# Fitting a nanobody to the helices of a transglycosylase

A surface that mixes oily side chains with lysines poses a two-part problem: a binder has to cover the nonpolar patches while leaving each positive charge with either water or a partner. The site studied here, on a transglycosylase from *Paenibacillus alvei* (possibly a single domain of it), presented that mixture along its helices, with a strand alongside. All structures and outcomes below were computed, and none was tested in the laboratory.

Target sequence: MNCTCNQCKHEFDIDVQSRVLFDDVEEMYFTCPKCSEHYRVTVSNTDIRKKIKQIQKATADGNVNRMKKLKKQVNKMVEDLKEEVKNHG

Starting nanobody: EVQLQASGGGLVQPGGSLRLSCAASGITNLGLFGSWYRQAPGKQREVVATIDSDGDAYYQDSVEGRFTISRDMAKNTVYLQMNSLKPEDTAVYFCNALVFLGGLQDYWGQGTQVTVSS

Here is the predicted structure of the unmutated complex.
């Protein structure tokens, strides 16, 4: 059991879905199966997705320092994108 | 909460095969990529293979051609097919998933022992 809905207290396993918000920006989200309450997990764009592939390559190379640096960069890029999404309109 | 459950280890003769499984629970459509690591006695944990949601896979040089990483998206499971096993492959194998949940997060499964010995 992995989530309790904040709205209706139903317990369910999260089923993450995605949709395009605008341009190359995608939202990952899930909904409560009982009350349909929407929960945003994260957002991404093409640059974020490309940098995540760089993390995979750094992982395959065993480059721990590069993995850490790239993860920090991606998390910053995601925070910046979340602000852009709020302002889009 | 996301949990990873690794299984499929065992004792096998040189030249034999094993298939490791890493099943994710608590989330479907899991994440960005799955990886298998291994740790032999007295050695540091090292990556063996990674696969992303597009099916792009990368391998450590020492296992390329012998090991195949794959995923079943319907089951949220990542597999490591290990063929032509050598005594040098003896290790505890760990699965890892890198997932977007508010940001990038790592999850680790419990280790599964692989022993290759005559």
């Amino acid at each position: 059991m992995n989530c309790t809905c904040n709205q209706c207290k139903h317990e369910f396993d999260i089923d993450v879905q995605s949709r395009v918000l605008f341009d190359d920006v995608e939202e990952m989200y899930f909904t409560c199966p009982k009350c349909s309450e929407h929960y945003r997990v994260t957002v991404s764009n093409t640059d974020i997705r490309k940098k995540i592939k760089q993390i995979q390559k750094a992982t395959a190379d065993g480059n721990v320092n590069r993995m850490k640096k790239l993860k920090k960069q991606v998390n910053k890029m995601v925070e910046d994108l979340k602000e852009e999404v709020k302002n889009h309109g | 909460e996301v949990q990873l459950q690794a299984s499929g280890g065992g004792l096998v003769q040189p030249g034999g095969s094993l298939r490791l499984s890493c099943a994710a629970s608590g989330i479907t459509n899991l994440g960005l990529f799955g990886s298998w690591y291994r740790q032999a006695p007295g050695k540091q944990r090292e990556v063996v293979a990674t696969i992303d949601s597009d099916g792009d896979a990368y391998y450590q040089d020492s296992v390329e051609g012998r090991f195949t990483i794959s995923r079943d998206m319907a089951k949220n499971t990542v597999y490591l097919q290990m063929n032509s096993l050598k005594p040098e492959d003896t290790a505890v194998y760990f699965c890892n998933a890198l997932v977007f949940l508010g940001g990038l997060q790592d999850y680790w499964g419990q280790g599964t022992q692989v022993t290759v010995s005559s």

Residues are numbered sequentially along each chain, without an antibody numbering scheme. A script made each candidate by mutating the best nanobody so far, called the incumbent, and mutations were carried forward only when the candidate ranked higher.

## CDR3, CDR2 and the target's lysines

The first candidate changed Leu98 to His in CDR3, the nanobody's third binding loop, where the leucine lay against the target's Lys71. It ranked lower than the starting design. No reliable pose emerged, so any explanation is tentative, but a polar ring may suit the hydrocarbon stem of a lysine less well than an aliphatic side chain does.

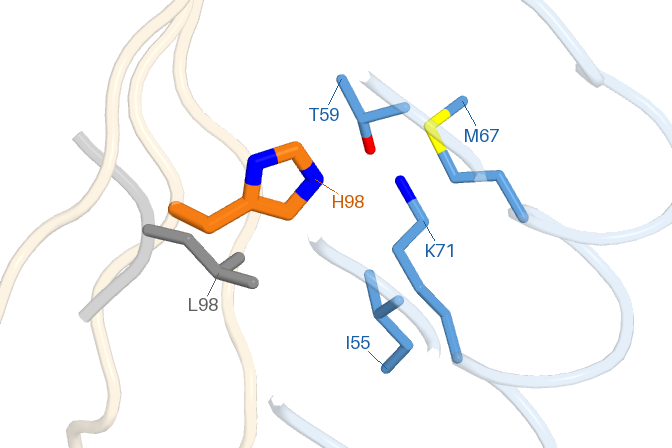
Leu98 to His, with the old side chain in gray, the new one in orange, and target residues Ile55, Thr59, Met67 and Lys71 in blue. Dashes in these pictures mark polar contacts in a single prediction; the text counts only contacts that most of the models share.

Next came Asn29 to Leu, Phe100 to Ile and Leu104 to Tyr. In CDR1, Asn29 had hydrogen-bonded to the backbone of target Val16. In CDR3, Phe100 had nestled among target Met28, Thr42, Ser44, Ile48, Ile52 and Val78, while Leu104 touched target Ile52, Lys71 and Val74 and bonded through its backbone to Asn75. Predicted binding was far weaker, and the nanobody could not be placed with confidence. Tyrosine may have crowded the helix, though the loss cannot be assigned to any one mutation.

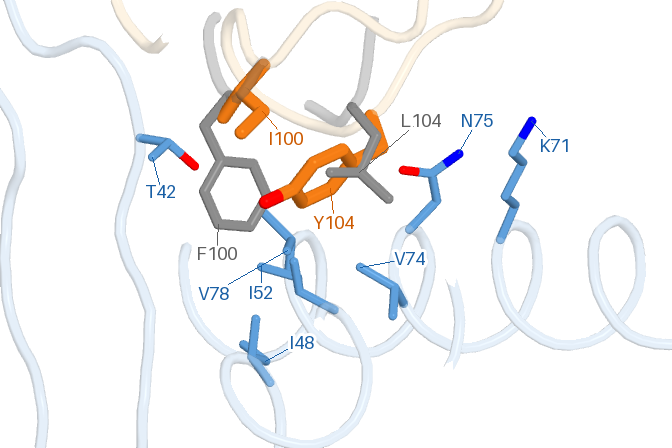
Leu104 to Tyr and Phe100 to Ile, with target residues including Thr42, Ile52, Lys71, Val74 and Val78.

Asp56 to Glu lengthened a CDR2 residue whose backbone hydrogen-bonded to the target's Gln56. The ranking hardly moved, and the starting design stayed. Glutamate kept the bond, as might be expected of a contact that does not use the side chain. Contacts gained elsewhere, including binder Thr50 against target Ala60, brought no clear benefit.

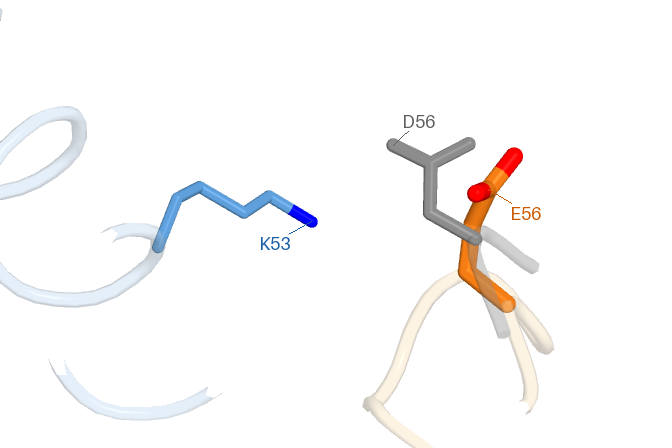
Asp56 to Glu, shown with the target's Lys53.

Back in CDR3, Asp106 to Tyr replaced the acid that formed a salt bridge with target Lys71. This candidate ranked far lower and yielded no trustworthy pose. Since the mutation came alone, it suggests that pairing the lysine's charge mattered, although the bulk of the ring could also have hurt.

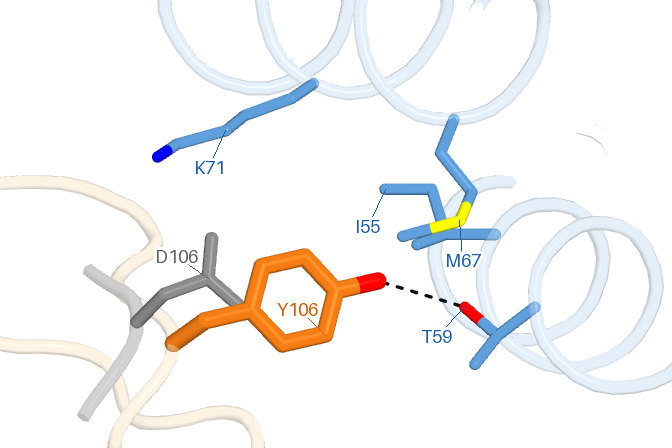
Asp106 to Tyr, with target Ile55, Thr59, Met67 and Lys71.

## Packing along the helices

Tyr58 to Leu in CDR2 was paired with Gly102 to Asp in CDR3. The tyrosine had rested on target Ala60, and the glycine's backbone had hydrogen-bonded to target Val41 and Lys82. Predicted binding grew stronger, and both mutations entered the incumbent. Leu58 lay along target Gln56, Lys57 and Ala60, whereas Asp102 lost the glycine's bonds and found no lasting partner. A closer fit of leucine to the helix is one plausible reason, and extra negative charge near a lysine-rich surface is another.

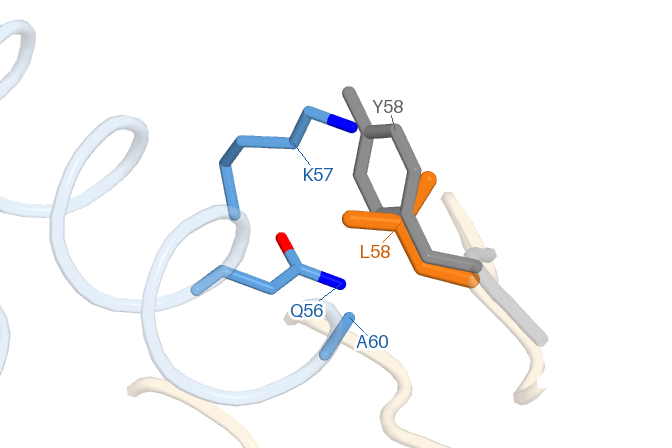
Tyr58 to Leu, beside target Gln56, Lys57 and Ala60.

Phe100 to Leu removed a ring that, in this incumbent, touched target Met28, Thr42, Ile52, Val74 and Val78. The candidate ranked higher and took over. Leucine kept only Thr42 and Val78 as partners, but binder Asp102 now formed a salt bridge with target Lys82. Perhaps the smaller side chain let CDR3 settle into a position that repaid the lost packing.

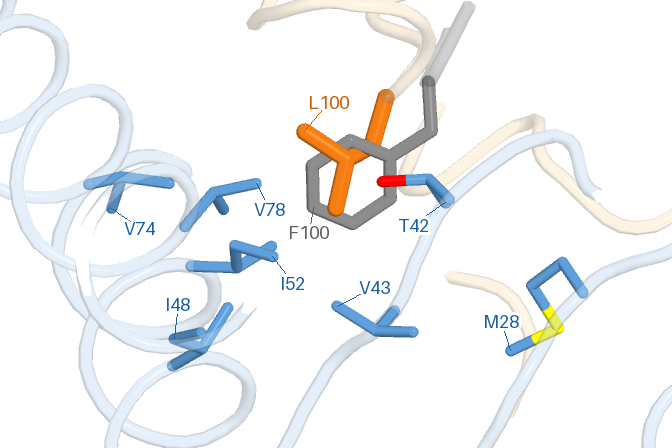
Phe100 to Leu, among target residues including Met28, Thr42, Ile52, Val74 and Val78.

The following candidate combined Thr28 to Ser, at a CDR1 position then without a stable contact, and Leu58 to Met, over target Gln56, Lys57 and Ala60. It ranked about level with the incumbent and was set aside. Methionine covered the same residues, suggesting that either flexible nonpolar chain could serve. Ser28 gained a hydrogen bond to target Asp15, while binder Asn29 and Asp54 lost their links to target Val16 and Lys53, respectively.

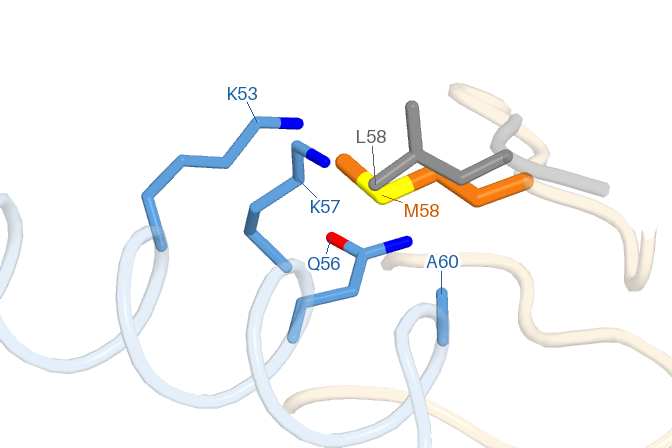
Leu58 to Met, with target Lys53, Gln56, Lys57 and Ala60.

Thr50 to Ser and Leu104 to Ser shortened side chains in CDR2 and CDR3. Thr50 had hydrogen-bonded to target Gln56 and pressed against it and Thr59. Leu104 had covered target Lys71 and Val74, with its backbone bonded to Asn75. Predicted binding weakened sharply, leaving no dependable pose to inspect. Serine offers little nonpolar surface, so lost packing at either position is a reasonable guess.

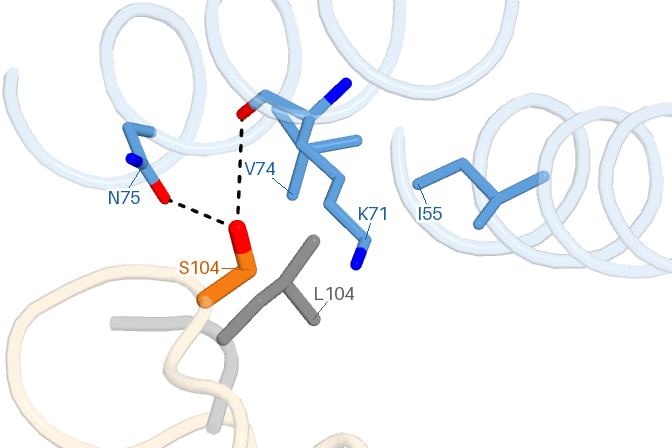
Leu104 to Ser, facing target Ile55, Lys71, Val74 and Asn75.

At the end of CDR1, Ser35 to Phe put a ring where the serine had only grazed target Thr59. The result ranked lower. Phe35 reached target Gln56 and Thr59, but binder Phe33 lost its hold on target Ile55 and Thr59, and binder Asn29 lost its hydrogen bond. The new ring appears to have competed with a neighbour already covering that part of the helix.

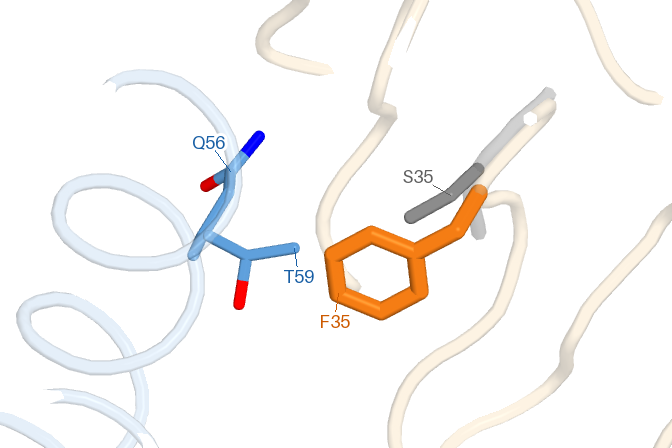
Ser35 to Phe, next to target Gln56 and Thr59.

Leu30 to Tyr arrived with Asp52 to Trp. The CDR1 leucine had touched target Val16 and Val41, while the CDR2 aspartate had paired with target Lys53 and leaned on Gln56. Predicted binding was essentially unchanged, so neither was kept. Trp52 spread across target Ile52, Lys53 and Gln56, Tyr30 made no persistent contact, and binder Asn29 again lost its bond. The added packing may have roughly offset the salt bridge and CDR1 contacts given up.

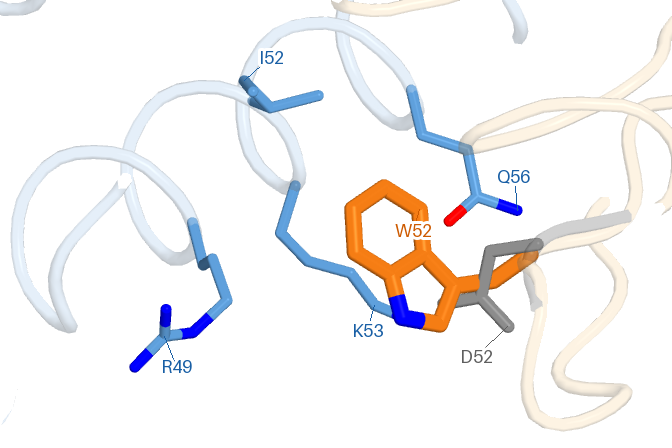
Asp52 to Trp, with target Arg49, Ile52, Lys53 and Gln56.

## The tip of CDR3 and the target's strand

Another pair was Leu30 to Gly and Leu101 to Arg. Leu30 still sat against target Val16 and Val41, and Leu101 used its backbone to hydrogen-bond to Thr42 in the target's strand. This candidate fell below the incumbent. Arg101 preserved the bond, but Gly30 had no stable partner, and binder Asn29 and Phe33 let go of target Val16 and Thr59, respectively. The losses point toward a loosened CDR1, without ruling out a cost from the arginine.

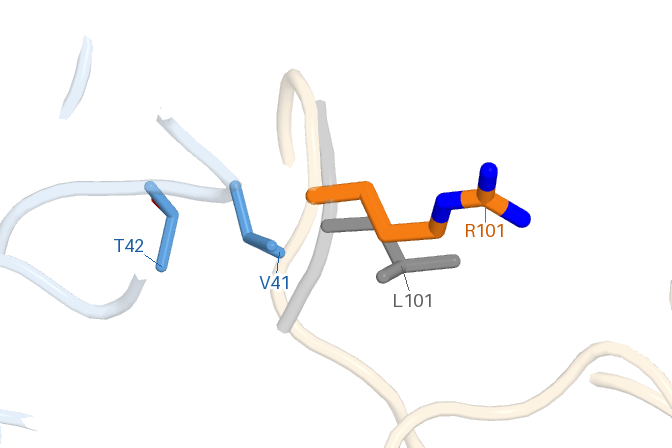
Leu101 to Arg, beside target Val41 and Thr42.

Gly103 to Arg added a long, charged side chain at a CDR3 position that just brushed target Asn75. Predicted binding strengthened, making this the new incumbent. Arginine also made only glancing contact with Asn75, so the contacts do not explain the gain.

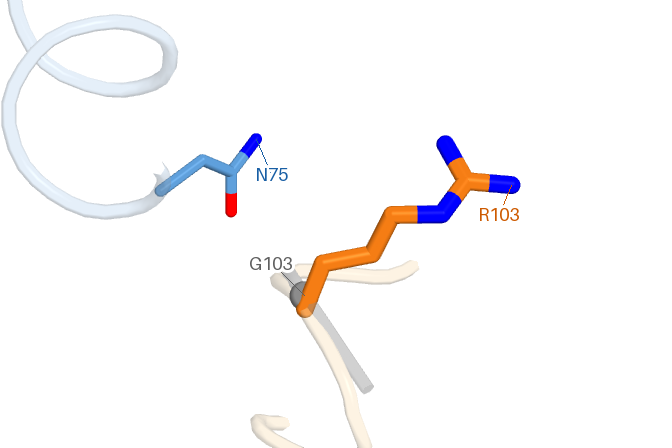
Gly103 to Arg, near the target's Asn75.

Leu101 to Gly then removed the side chain from the residue bonded to target Thr42. The candidate ranked about the same, and leucine stayed. Glycine made the same backbone hydrogen bond, which suggests that this position contributed mainly through its main chain. Binder Ile27 slipped off target Val16 at no evident cost.

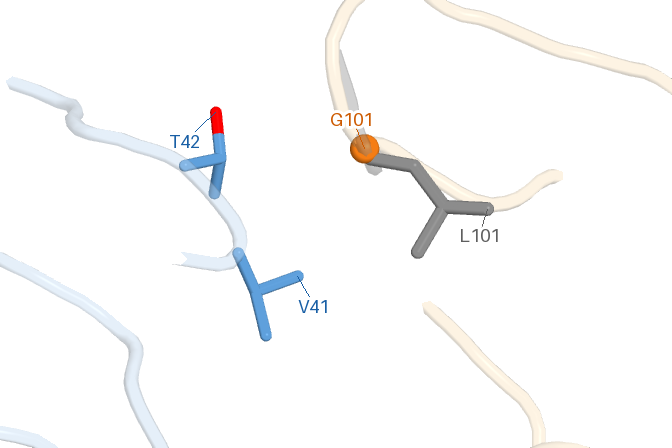
Leu101 to Gly, with target Val41 and Thr42.

## CDR1 and its neighbours

Asn29 to Ala and Leu32 to Arg altered CDR1, where the asparagine had bonded to the backbone of target Val16 and the leucine had met target Ile52. Together they ranked higher, and both were adopted. Ala29 had no regular partner, while Arg32 still lay against Ile52, presumably through its hydrocarbon stem. Binder Leu30 gained contact with target Val16 and Met28, and binder Phe33 with target Ile52, as binder Ile27 left Val16. The loop may have repacked more favorably, though neither mutation was tested alone.

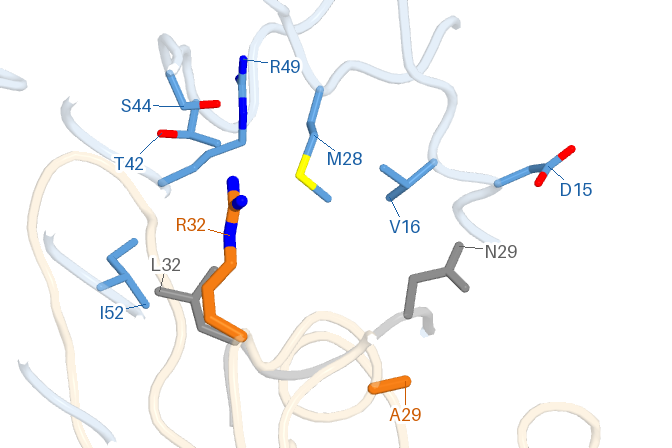
Leu32 to Arg and Asn29 to Ala, with target residues including Val16, Met28, Arg49 and Ile52.

Leu98 to Met revisited the CDR3 leucine resting on target Lys71. There was no real change in predicted binding, and the incumbent held. Methionine kept the contact. Taken with the earlier histidine, this suggests a preference for a nonpolar, flexible side chain there.

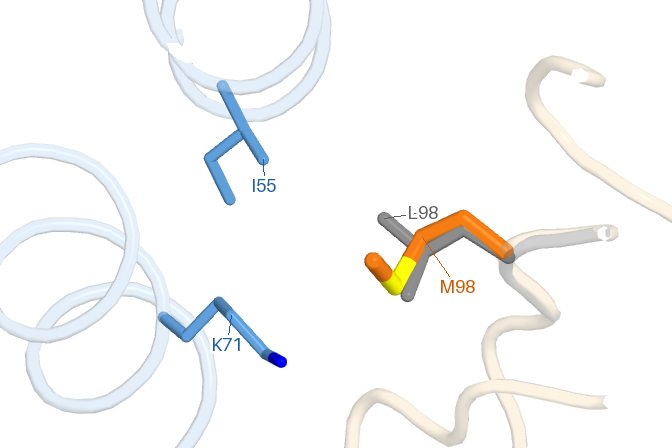
Leu98 to Met, beside target Ile55 and Lys71.

The same Leu98 to Met mutation was then combined with Arg32 to Pro, changing residues that touched target Lys71 and Ile52, respectively. Predicted binding came out weaker. Both contacts survived, but binder Leu30 lost target Val16 and Met28, while binder Ile27 picked up target Val41. Because methionine alone had been neutral, proline was the likelier cause, perhaps because its ring restricted the shape of CDR1.

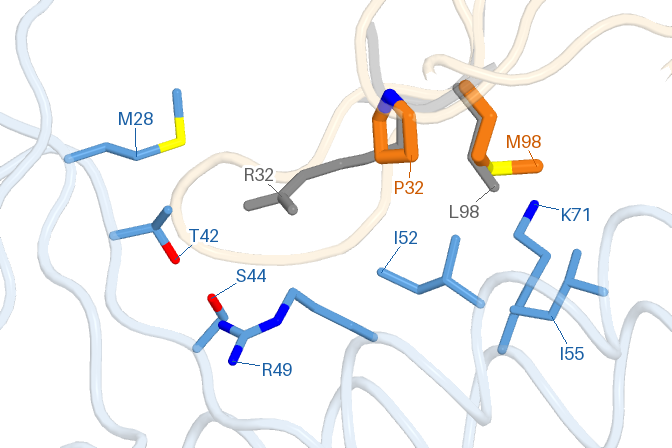
Arg32 to Pro and Leu98 to Met, with target residues including Met28, Ile52, Ile55 and Lys71.

Leu30 to Ala, Gly34 to Thr and Asp56 to Thr came as a set. Leu30 had touched target Val16 and Met28, and Gly34 had no consistent contact. Asp56 by now formed a salt bridge with target Lys53 as well as its backbone bond to target Gln56. The candidate ranked higher and became the incumbent. Ala30 retained Val16, Thr34 stayed without a partner, and Thr56 kept only the backbone bond. Elsewhere, binder Gln3 met target Met1 and binder Ile27 met target Val41. The mutated residues gained no contacts, so the benefit may have been indirect, and it cannot be divided among them.

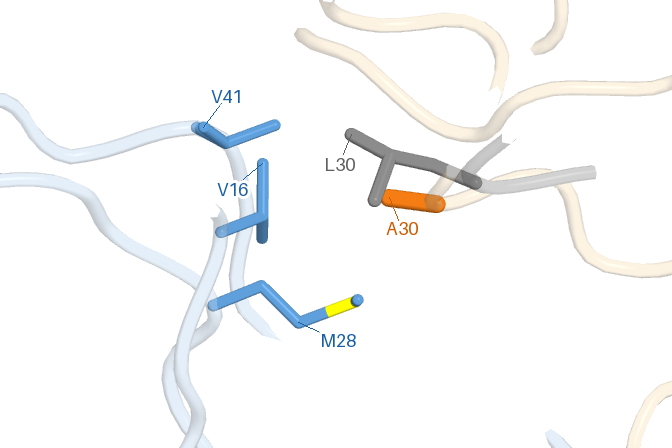
Leu30 to Ala, with target Val16, Met28 and Val41.

## The whole interface

That last incumbent was the best design overall. It ranked far higher than the start, and its interface was predicted with confidence. It carried Asn29 to Ala, Leu30 to Ala, Leu32 to Arg, Gly34 to Thr, Asp56 to Thr, Tyr58 to Leu, Phe100 to Leu, Gly102 to Asp and Gly103 to Arg.

Final nanobody: EVQLQASGGGLVQPGGSLRLSCAASGITAAGRFTSWYRQAPGKQREVVATIDSDGTALYQDSVEGRFTISRDMAKNTVYLQMNSLKPEDTAVYFCNALVLLDRLQDYWGQGTQVTVSS

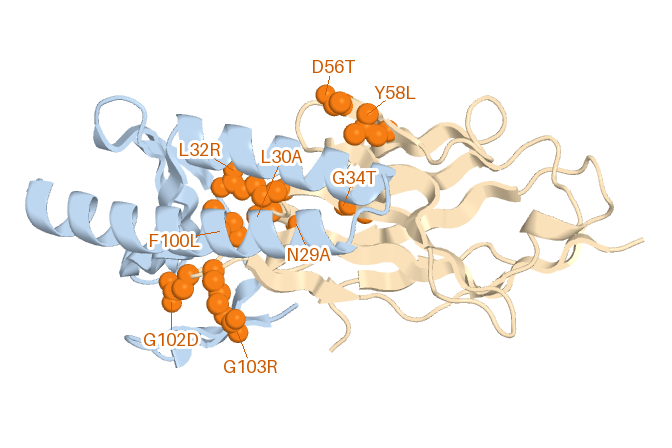
The final complex, with the target in pale blue, the nanobody in pale orange, and side chains that differ from the start as orange spheres.

The predictions favored a binder that laid medium-sized nonpolar side chains along the helices. In the best design, these were Leu98 and Leu104 around target Lys71 and Val74, Leu100 between target Thr42 and Val78, and Leu58 beside target Gln56, Lys57 and Ala60. Methionine was tolerated at binder positions 58 and 98, and leucine outranked phenylalanine at 100. Binder Phe33 covered the helix from target Ile52 to Thr59, while binder Thr50 supplied a hydrogen bond to target Gln56.

They also favored acids opposite the lysines, most clearly binder Asp106 against target Lys71. Binder Asp102 paired with target Lys82, and binder Asp52 and Asp54 with target Lys53, though individual bridges to Lys53 seemed more expendable. Binder position 101 appeared to need chiefly its backbone, and arginine was preferred to glycine at 103 for reasons that remained unclear.

The changes to avoid in the binder, by these predictions, were tyrosine in place of Asp106, histidine at 98, a large ring at 35 and probably proline at 32. Replacing Leu104 also looked risky: both candidates that did so ranked far lower, although each carried other mutations.